Biochemist: Which surface of the target, a bacterial DUF7718 domain-containing protein, does this nanobody cover?

Structural biologist: A helix face bearing aromatic side chains, the adjoining loop and nearby strands. All the structures and outcomes here are computed predictions, not laboratory measurements.

Biochemist: The target sequence is: MGRRTEYVIMFDDGVRKRHSHQTEKGCVQYFVVQLEVKVEDVWKVVIRYDCAHGFAHIDTYDLRGNQRKTELDLTFESALSYADWDLNENWEKYTQKFLRGEKL

The starting nanobody, numbered sequentially along its chain, is: EVQLLESGGGEVQPGGSLRLSCAASGFTLGSYMMSWYRQAPGKQREWVSMILPNGNISYAESVKGRFTISRDNAKNTLYLQMSSLRAEDTAVYYCARQSTDFGGLTTVWGQGTLVTVKP

Modelled complex:
């Protein structure tokens, strides 16, 4: 029986983590964990951990929408746990760089 | 210089137990994601377990209930307690420190310690 977990954590006004994952038979089948920042009333993605192509990825974005993709040599379980920890620990740093137009 | 030194490997009977250690130097072990990987002959290296700075622990499904990761921050040492060992657990086991830098995940590997489960 599959289980789905979805939630949002507000770090600050206009800054949030969005978390979604699904498990089946104790194994993570997919996940998305991302940091979002509200700019001119639109939520933009700053950094996203996901598994969309069968491998764990980290996607980073700048304010202009340019994307950089990095494969993570981690299992889905490890990548999911790391993603949650990384965003909980580092959201302020990532947000500041993003809003200044800097690359992550 | 950052170094990871594994020990505790050896030969063991099926159903037996071993404890692997990984002594870390050049950094504070409890501040990083620390992982165990293993590589059986002719196979790709596979993730086994990890512990995060906040204490969260994860295991590969194949080892859940049999392996326990832990750390001793005062000794700057990572451990893997292996129980109910099976032939398919035969592999070189690697300690790894993993962290994010600008645009990527960086891994520092130990030298590995061999575990052989013999019938």
């Amino acid at each position: 029986m599959g289980r789905r977990t979805e939630y949002v954590i507000m770090f600050d006004d206009g800054v949030r983590k969005r978390h979604s994952h699904q498990t089946e038979k104790g194994c993570v089948q997919y996940f998305v964990v991302q940091l979002e920042v509200k700019v001119e009333d639109v939520w933009k993605v700053v950094i996203r951990y996901d598994c969309a192509h069968g491998f764990a990825h980290i996607d980073t974005y700048d304010l202009r929408g340019n994307q950089r993709k990095t494969e993570l040599d981690l299992t889905f379980e490890s990548a999911l746990s790391y993603a949650d920890w990384d965003l909980n620990e580092n959201w302020e740093k990532y947000t500041q760089k993003f809003l200044r137009g800097e690359k992550l | 210089e950052v170094q990871l030194l594994e020990s505790g490997g050896g030969e063991v009977q099926p159903g037996g137990s071993l404890r692997l250690s990984c002594a870390a130097s050049g950094f504070t072990l409890g501040s990083y994601m620390m992982s165990w990987y293993r590589q059986a002959p002719g196979k790709q290296r596979e993730w086994v377990s990890m512990i995060l700075p906040n204490g969260n622990i994860s295991y590969a499904e194949s080892v859940k209930g049999r392996f326990t990761i832990s750390r001793d921050n005062a000794k700057n040492t990572l451990y893997l307690q292996m129980s109910s060992l099976r032939a398919e657990d035969t592999a070189v086991y690697y300690c790894a420190r993993q962290s994010t830098d600008f645009g990527g995940l960086t891994t520092v590997w130990g030298q590995g310690t061999l575990v052989t489960v013999k019938p």

Each variant is compared with the template, the best design so far. What does lysine in place of the binder's Leu105 do?

Structural biologist: It is far inferior by the score. This CDR3 leucine rests against the target's Leu72 and Leu74, and with lysine the binder cannot be placed reliably. That greasy patch probably resists burying a charge.

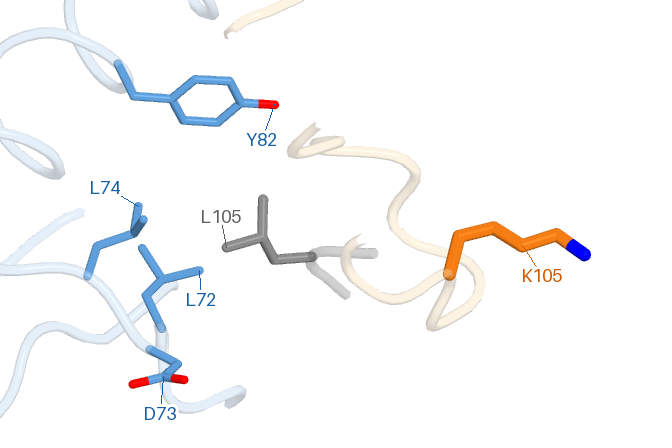
Lysine (orange) in place of Leu105 (gray), overlaid on the template's pose, with target residues including Leu72 and Leu74 in blue. The close-ups each come from a single predicted structure, whose polar contacts are dashed; the description keeps to bonds found in a majority of the models.

Biochemist: And aspartate in place of Leu105?

Structural biologist: Also far inferior, again without a dependable pose. Since both charges fail, the position seems to need a nonpolar side chain.

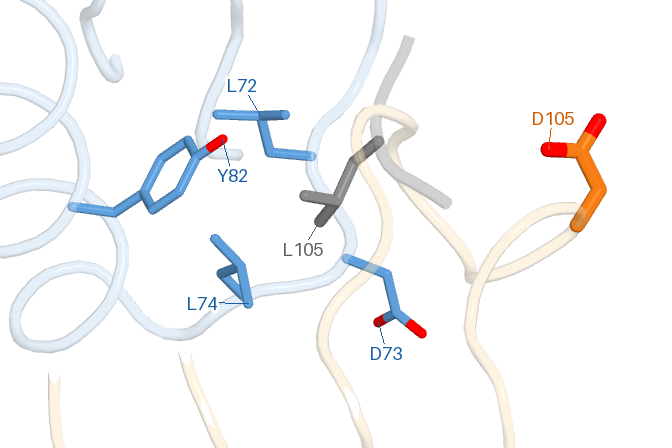
Aspartate in place of Leu105, overlaid on the template's pose beside target Leu72 and Leu74.

Biochemist: What about serine in place of Asn54, in CDR2?

Structural biologist: The score is about level. Asparagine lies against the target's Trp85, which serine only grazes. CDR3 gains contacts with target Lys97 and Phe98 but loses one with Leu74, perhaps evening things out. Asn54 stays.

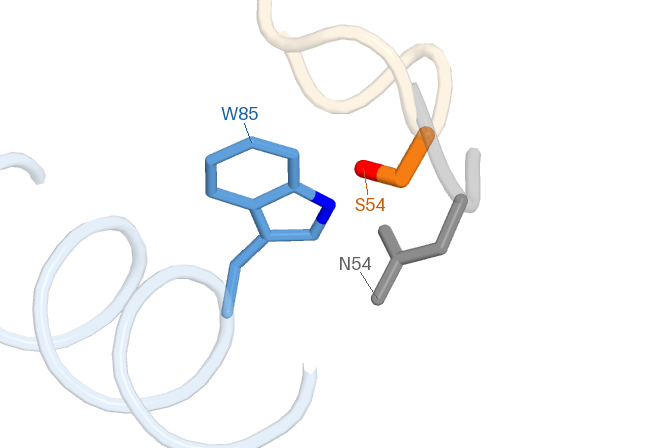
Serine in place of Asn54, with target Trp85.

Biochemist: Lysine in place of Thr100, in CDR3?

Structural biologist: Roughly a tie, so threonine remains. Its hydrogen bonds to the target's Tyr82 give way to lysine's packing against Ile47, Ile58 and Tyr94, while the binder's Tyr37 loses its bond to target Asp73. It looks like an even trade.

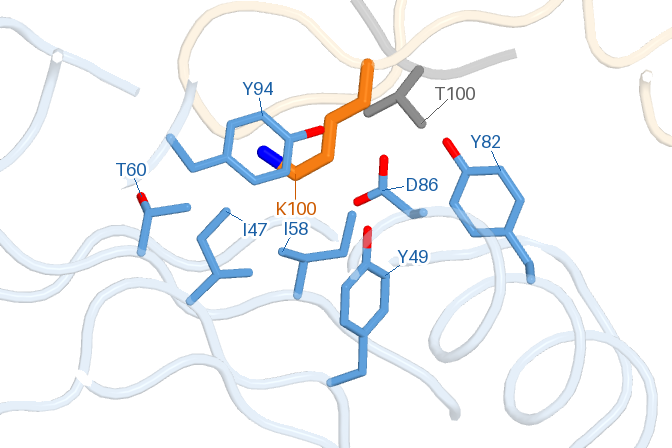
Lysine in place of Thr100, among target Ile47, Ile58, Tyr82 and Tyr94.

Biochemist: How does isoleucine in place of Pro53 fare?

Structural biologist: By the score, it is far inferior. Proline sits against the target's Trp85, whereas isoleucine leaves the docking uncertain. Proline's rigid ring may both shape CDR2 and fit the flat indole.

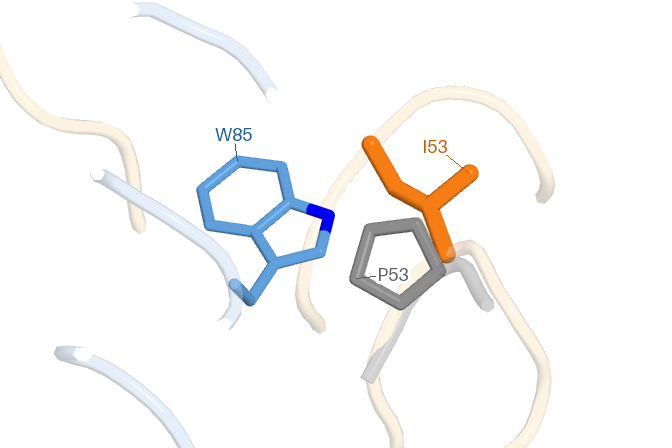
Isoleucine in place of Pro53, with target Trp85.

Biochemist: And tyrosine in place of Pro53?

Structural biologist: Far inferior too, with no trustworthy pose. Neither an aliphatic nor an aromatic replacement serves beside target Trp85, suggesting that proline's compact shape is what counts.

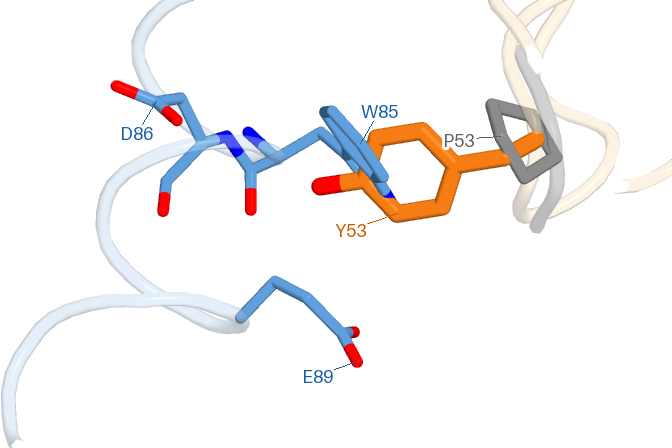
Tyrosine in place of Pro53, overlaid on the template's pose near target Trp85, Asp86 and Glu89.

Biochemist: What about tyrosine in place of Gly103, in CDR3?

Structural biologist: That variant is far superior by the score and becomes the template. Glycine made a backbone hydrogen bond to the target's Thr70. Now the pose shifts, the backbone bonds to Arg68 instead, and tyrosine hydrogen-bonds to Glu102, plausibly anchoring the loop across both sites. The framework's Tyr37 and Trp47 also gain packing against the target loop around Asp73.

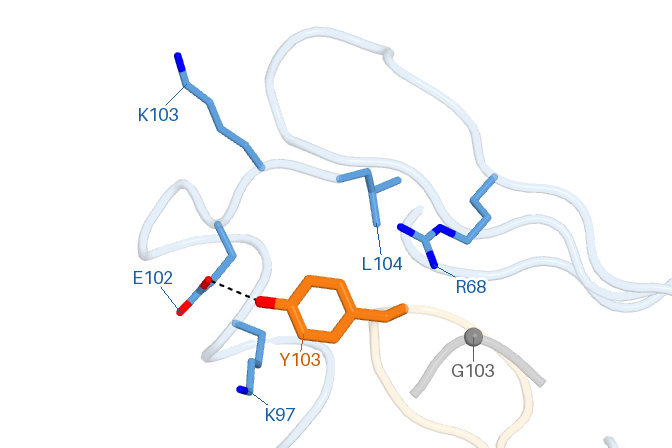
Tyrosine in place of Gly103, with target Arg68, Lys97 and Glu102.

Biochemist: Then glutamine in place of Tyr103?

Structural biologist: It is inferior to the new template. Glutamine only brushes target Arg68 and Thr70, losing the bonds to Arg68 and Glu102. The pose moves, and the added framework packing disappears despite new contacts elsewhere.

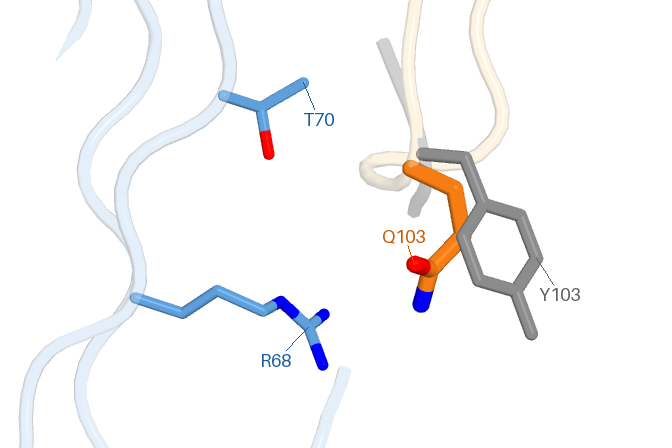
Glutamine in place of Tyr103, with the template overlaid on the new pose near target Arg68 and Thr70.

Biochemist: Asparagine in place of Tyr103?

Structural biologist: Far inferior by the score. It loses the same contacts, without glutamine's gains. A polar group alone seems insufficient, and tyrosine's reach and ring probably matter. Tyr103 stays.

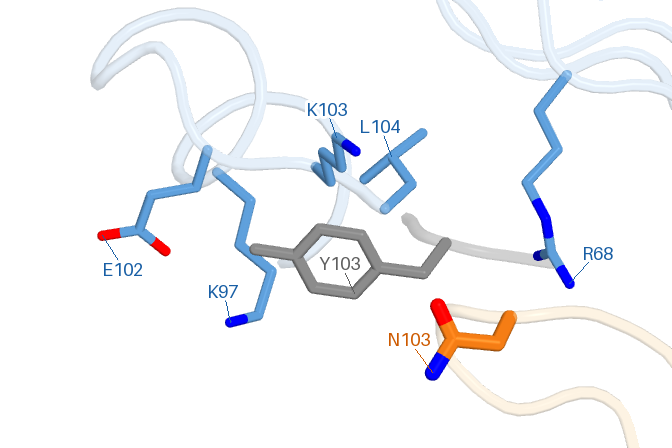
Asparagine in place of Tyr103, with target Arg68, Lys97 and Glu102.

Biochemist: What does leucine in place of Gln98 do?

Structural biologist: It is far superior by the score and is carried forward. This CDR3 glutamine had no consistent partner, while leucine lightly meets the target's Leu72 and Tyr82. The binder's Leu105 gains target Ile58, though some other contacts lapse. Removing a polar amide beside a hydrophobic patch may help, but the contacts alone don't explain so large a gain.

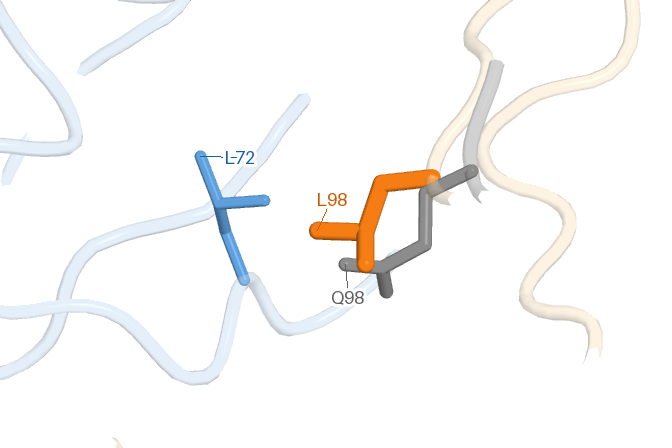
Leucine in place of Gln98, with target Leu72.

Biochemist: Proline in place of Met33, in CDR1?

Structural biologist: This one is superior, and becomes the template. Methionine touched the target's Leu74 and Tyr82; proline lies against Tyr82 and Trp85. The binder's Met50 now reaches Leu74 and Tyr82, and its Leu52 trades Trp85 for Ser81. The smaller ring may let its neighbors settle against the helix.

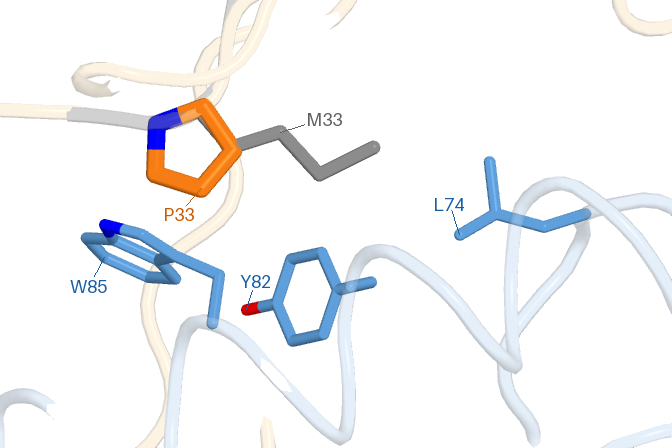
Proline in place of Met33, with target Leu74, Tyr82 and Trp85.

Biochemist: How about glutamine in place of Ser58, in CDR2?

Structural biologist: The score is essentially unchanged, so serine stays. It skims the target's Ser78, whereas glutamine packs there and hydrogen-bonds to Ser81. That bond may merely replace one to water.

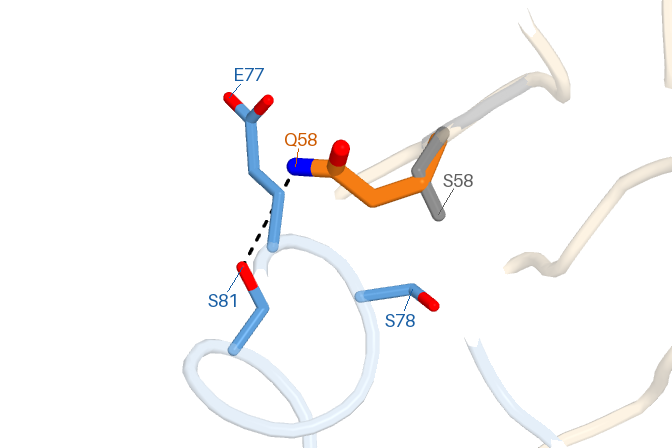
Glutamine in place of Ser58, with target Glu77, Ser78 and Ser81.

Biochemist: Serine in place of Gly104?

Structural biologist: The variant is far inferior by the score. Glycine has glancing contact with target Thr60 and Thr70, and serine holds none steadily. Elsewhere in CDR3, Leu98 loses target Leu74, and Thr100 loses Tyr49 and Ile58. Glycine likely permits a loop shape that positions those neighbors.

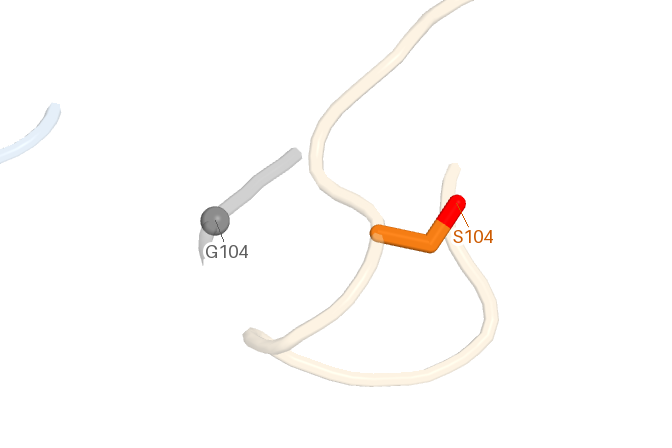
Serine in place of Gly104, with the template overlaid on the new pose.

Biochemist: And methionine in place of Ser35, in CDR1?

Structural biologist: It is on a par with the template and isn't kept. Serine scarcely reaches target Leu74, while methionine presses against Leu74 and Tyr82. However, the binder's Leu98 and Thr100 lose contacts, suggesting competition for space.

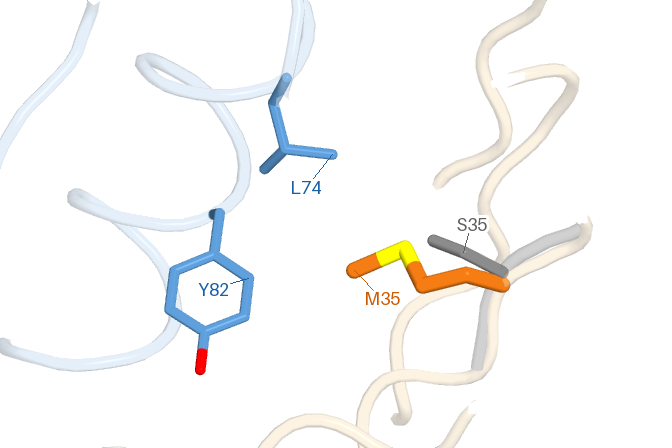
Methionine in place of Ser35, with target Leu74 and Tyr82.

Biochemist: Arginine in place of Ser31?

Structural biologist: The score hardly moves. Either residue makes only marginal contact with the target's Trp85, so this CDR1 position appears peripheral.

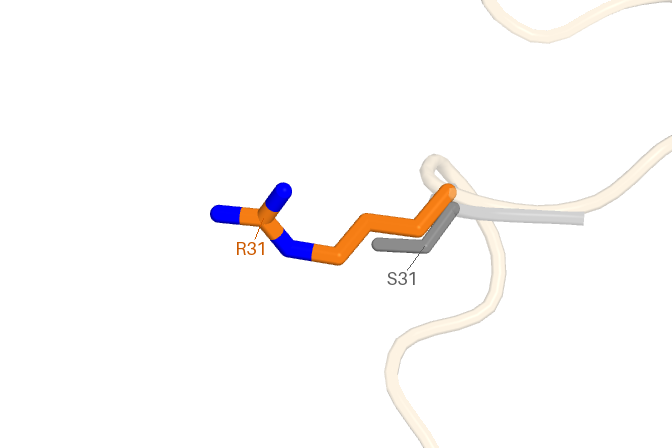
Arginine in place of the binder's Ser31.

Biochemist: What about methionine in place of Leu52?

Structural biologist: That is inferior by the score. Leucine covers target Ser81 and Tyr82. Methionine shifts to Tyr82 and Trp85, and the binder's Asn54 loses its hold on Trp85. The branched leucine may fit the helix without displacing its CDR2 neighbor.

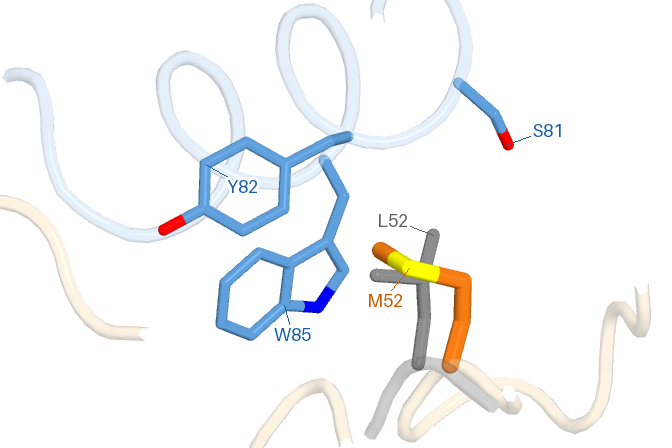
Methionine in place of Leu52, with target Ser81, Tyr82 and Trp85.

Biochemist: Tryptophan in place of Met50, in CDR2?

Structural biologist: Far inferior to the template. Tryptophan keeps target Leu74 and Ser78 but swaps Tyr82 for Ser81. The binder's Leu52 comes off Ser81 and Tyr82, and its Leu98 off Leu74. The bulky ring probably crowds a space that flexible methionine fits.

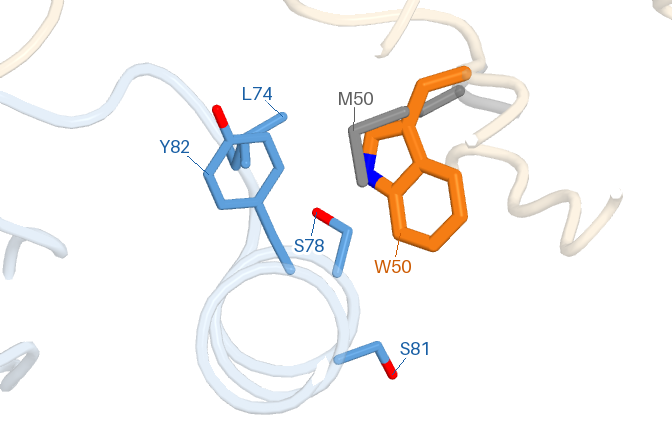
Tryptophan in place of Met50, with target Leu74, Ser78, Ser81 and Tyr82.

Biochemist: And threonine in place of Ser31?

Structural biologist: About equal by the score, so serine remains. Threonine likewise only skirts target Trp85, consistent with a tolerant edge position.

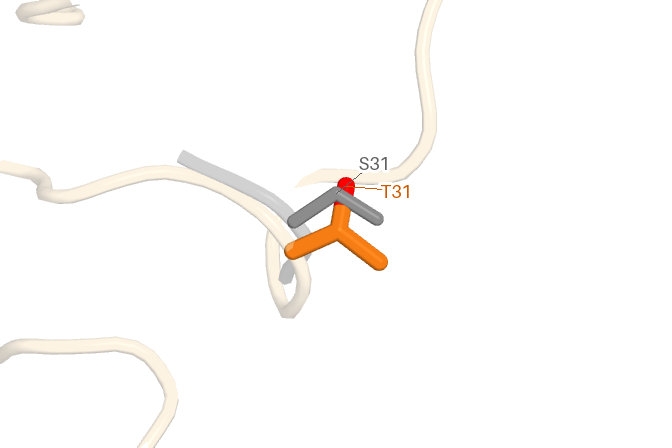
Threonine in place of the binder's Ser31.

Biochemist: Which design is best overall?

Structural biologist: The one carrying Pro33, Leu98 and Tyr103, which is far superior to the start by the score and has a confidently predicted interface: EVQLLESGGGEVQPGGSLRLSCAASGFTLGSYPMSWYRQAPGKQREWVSMILPNGNISYAESVKGRFTISRDNAKNTLYLQMSSLRAEDTAVYYCARLSTDFYGLTTVWGQGTLVTVKP

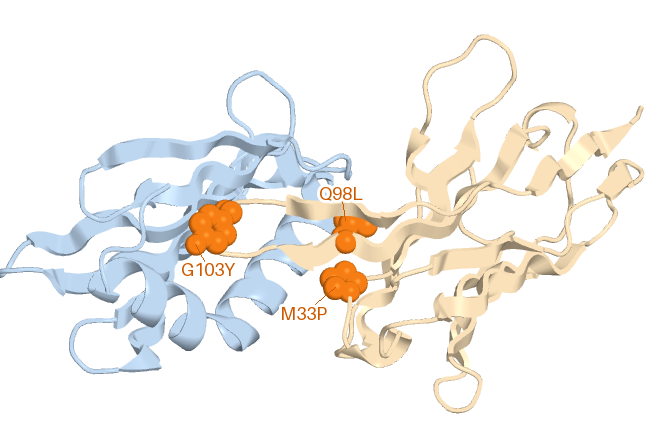
The final complex, with the target pale blue, the binder pale orange and the changed side chains as orange spheres.

Biochemist: So what does this target want from a binder?

Structural biologist: The predictions favor closely fitted nonpolar side chains over the target's Leu72, Leu74, Tyr82 and Trp85. The binder supplies prolines at 33 and 53, methionine at 50 and leucines at 52, 98 and 105, with framework Tyr37 and Trp47 against the target loop around Asp73.

In CDR3, they favor tyrosine at 103, reaching target Glu102, and glycine at 104. The binder's Thr100 hydrogen-bonds to target tyrosines, and its Phe102 nestles among residues including Tyr61 and Phe98, though no variant tests that phenylalanine.

They disfavor charge at binder position 105, larger residues at 53 or 104, amides at 103, methionine at 52 and tryptophan at 50. Positions 31, 35, 54, 58 and 100 tolerate the changes tried without benefiting, so an added contact does not by itself predict a better design.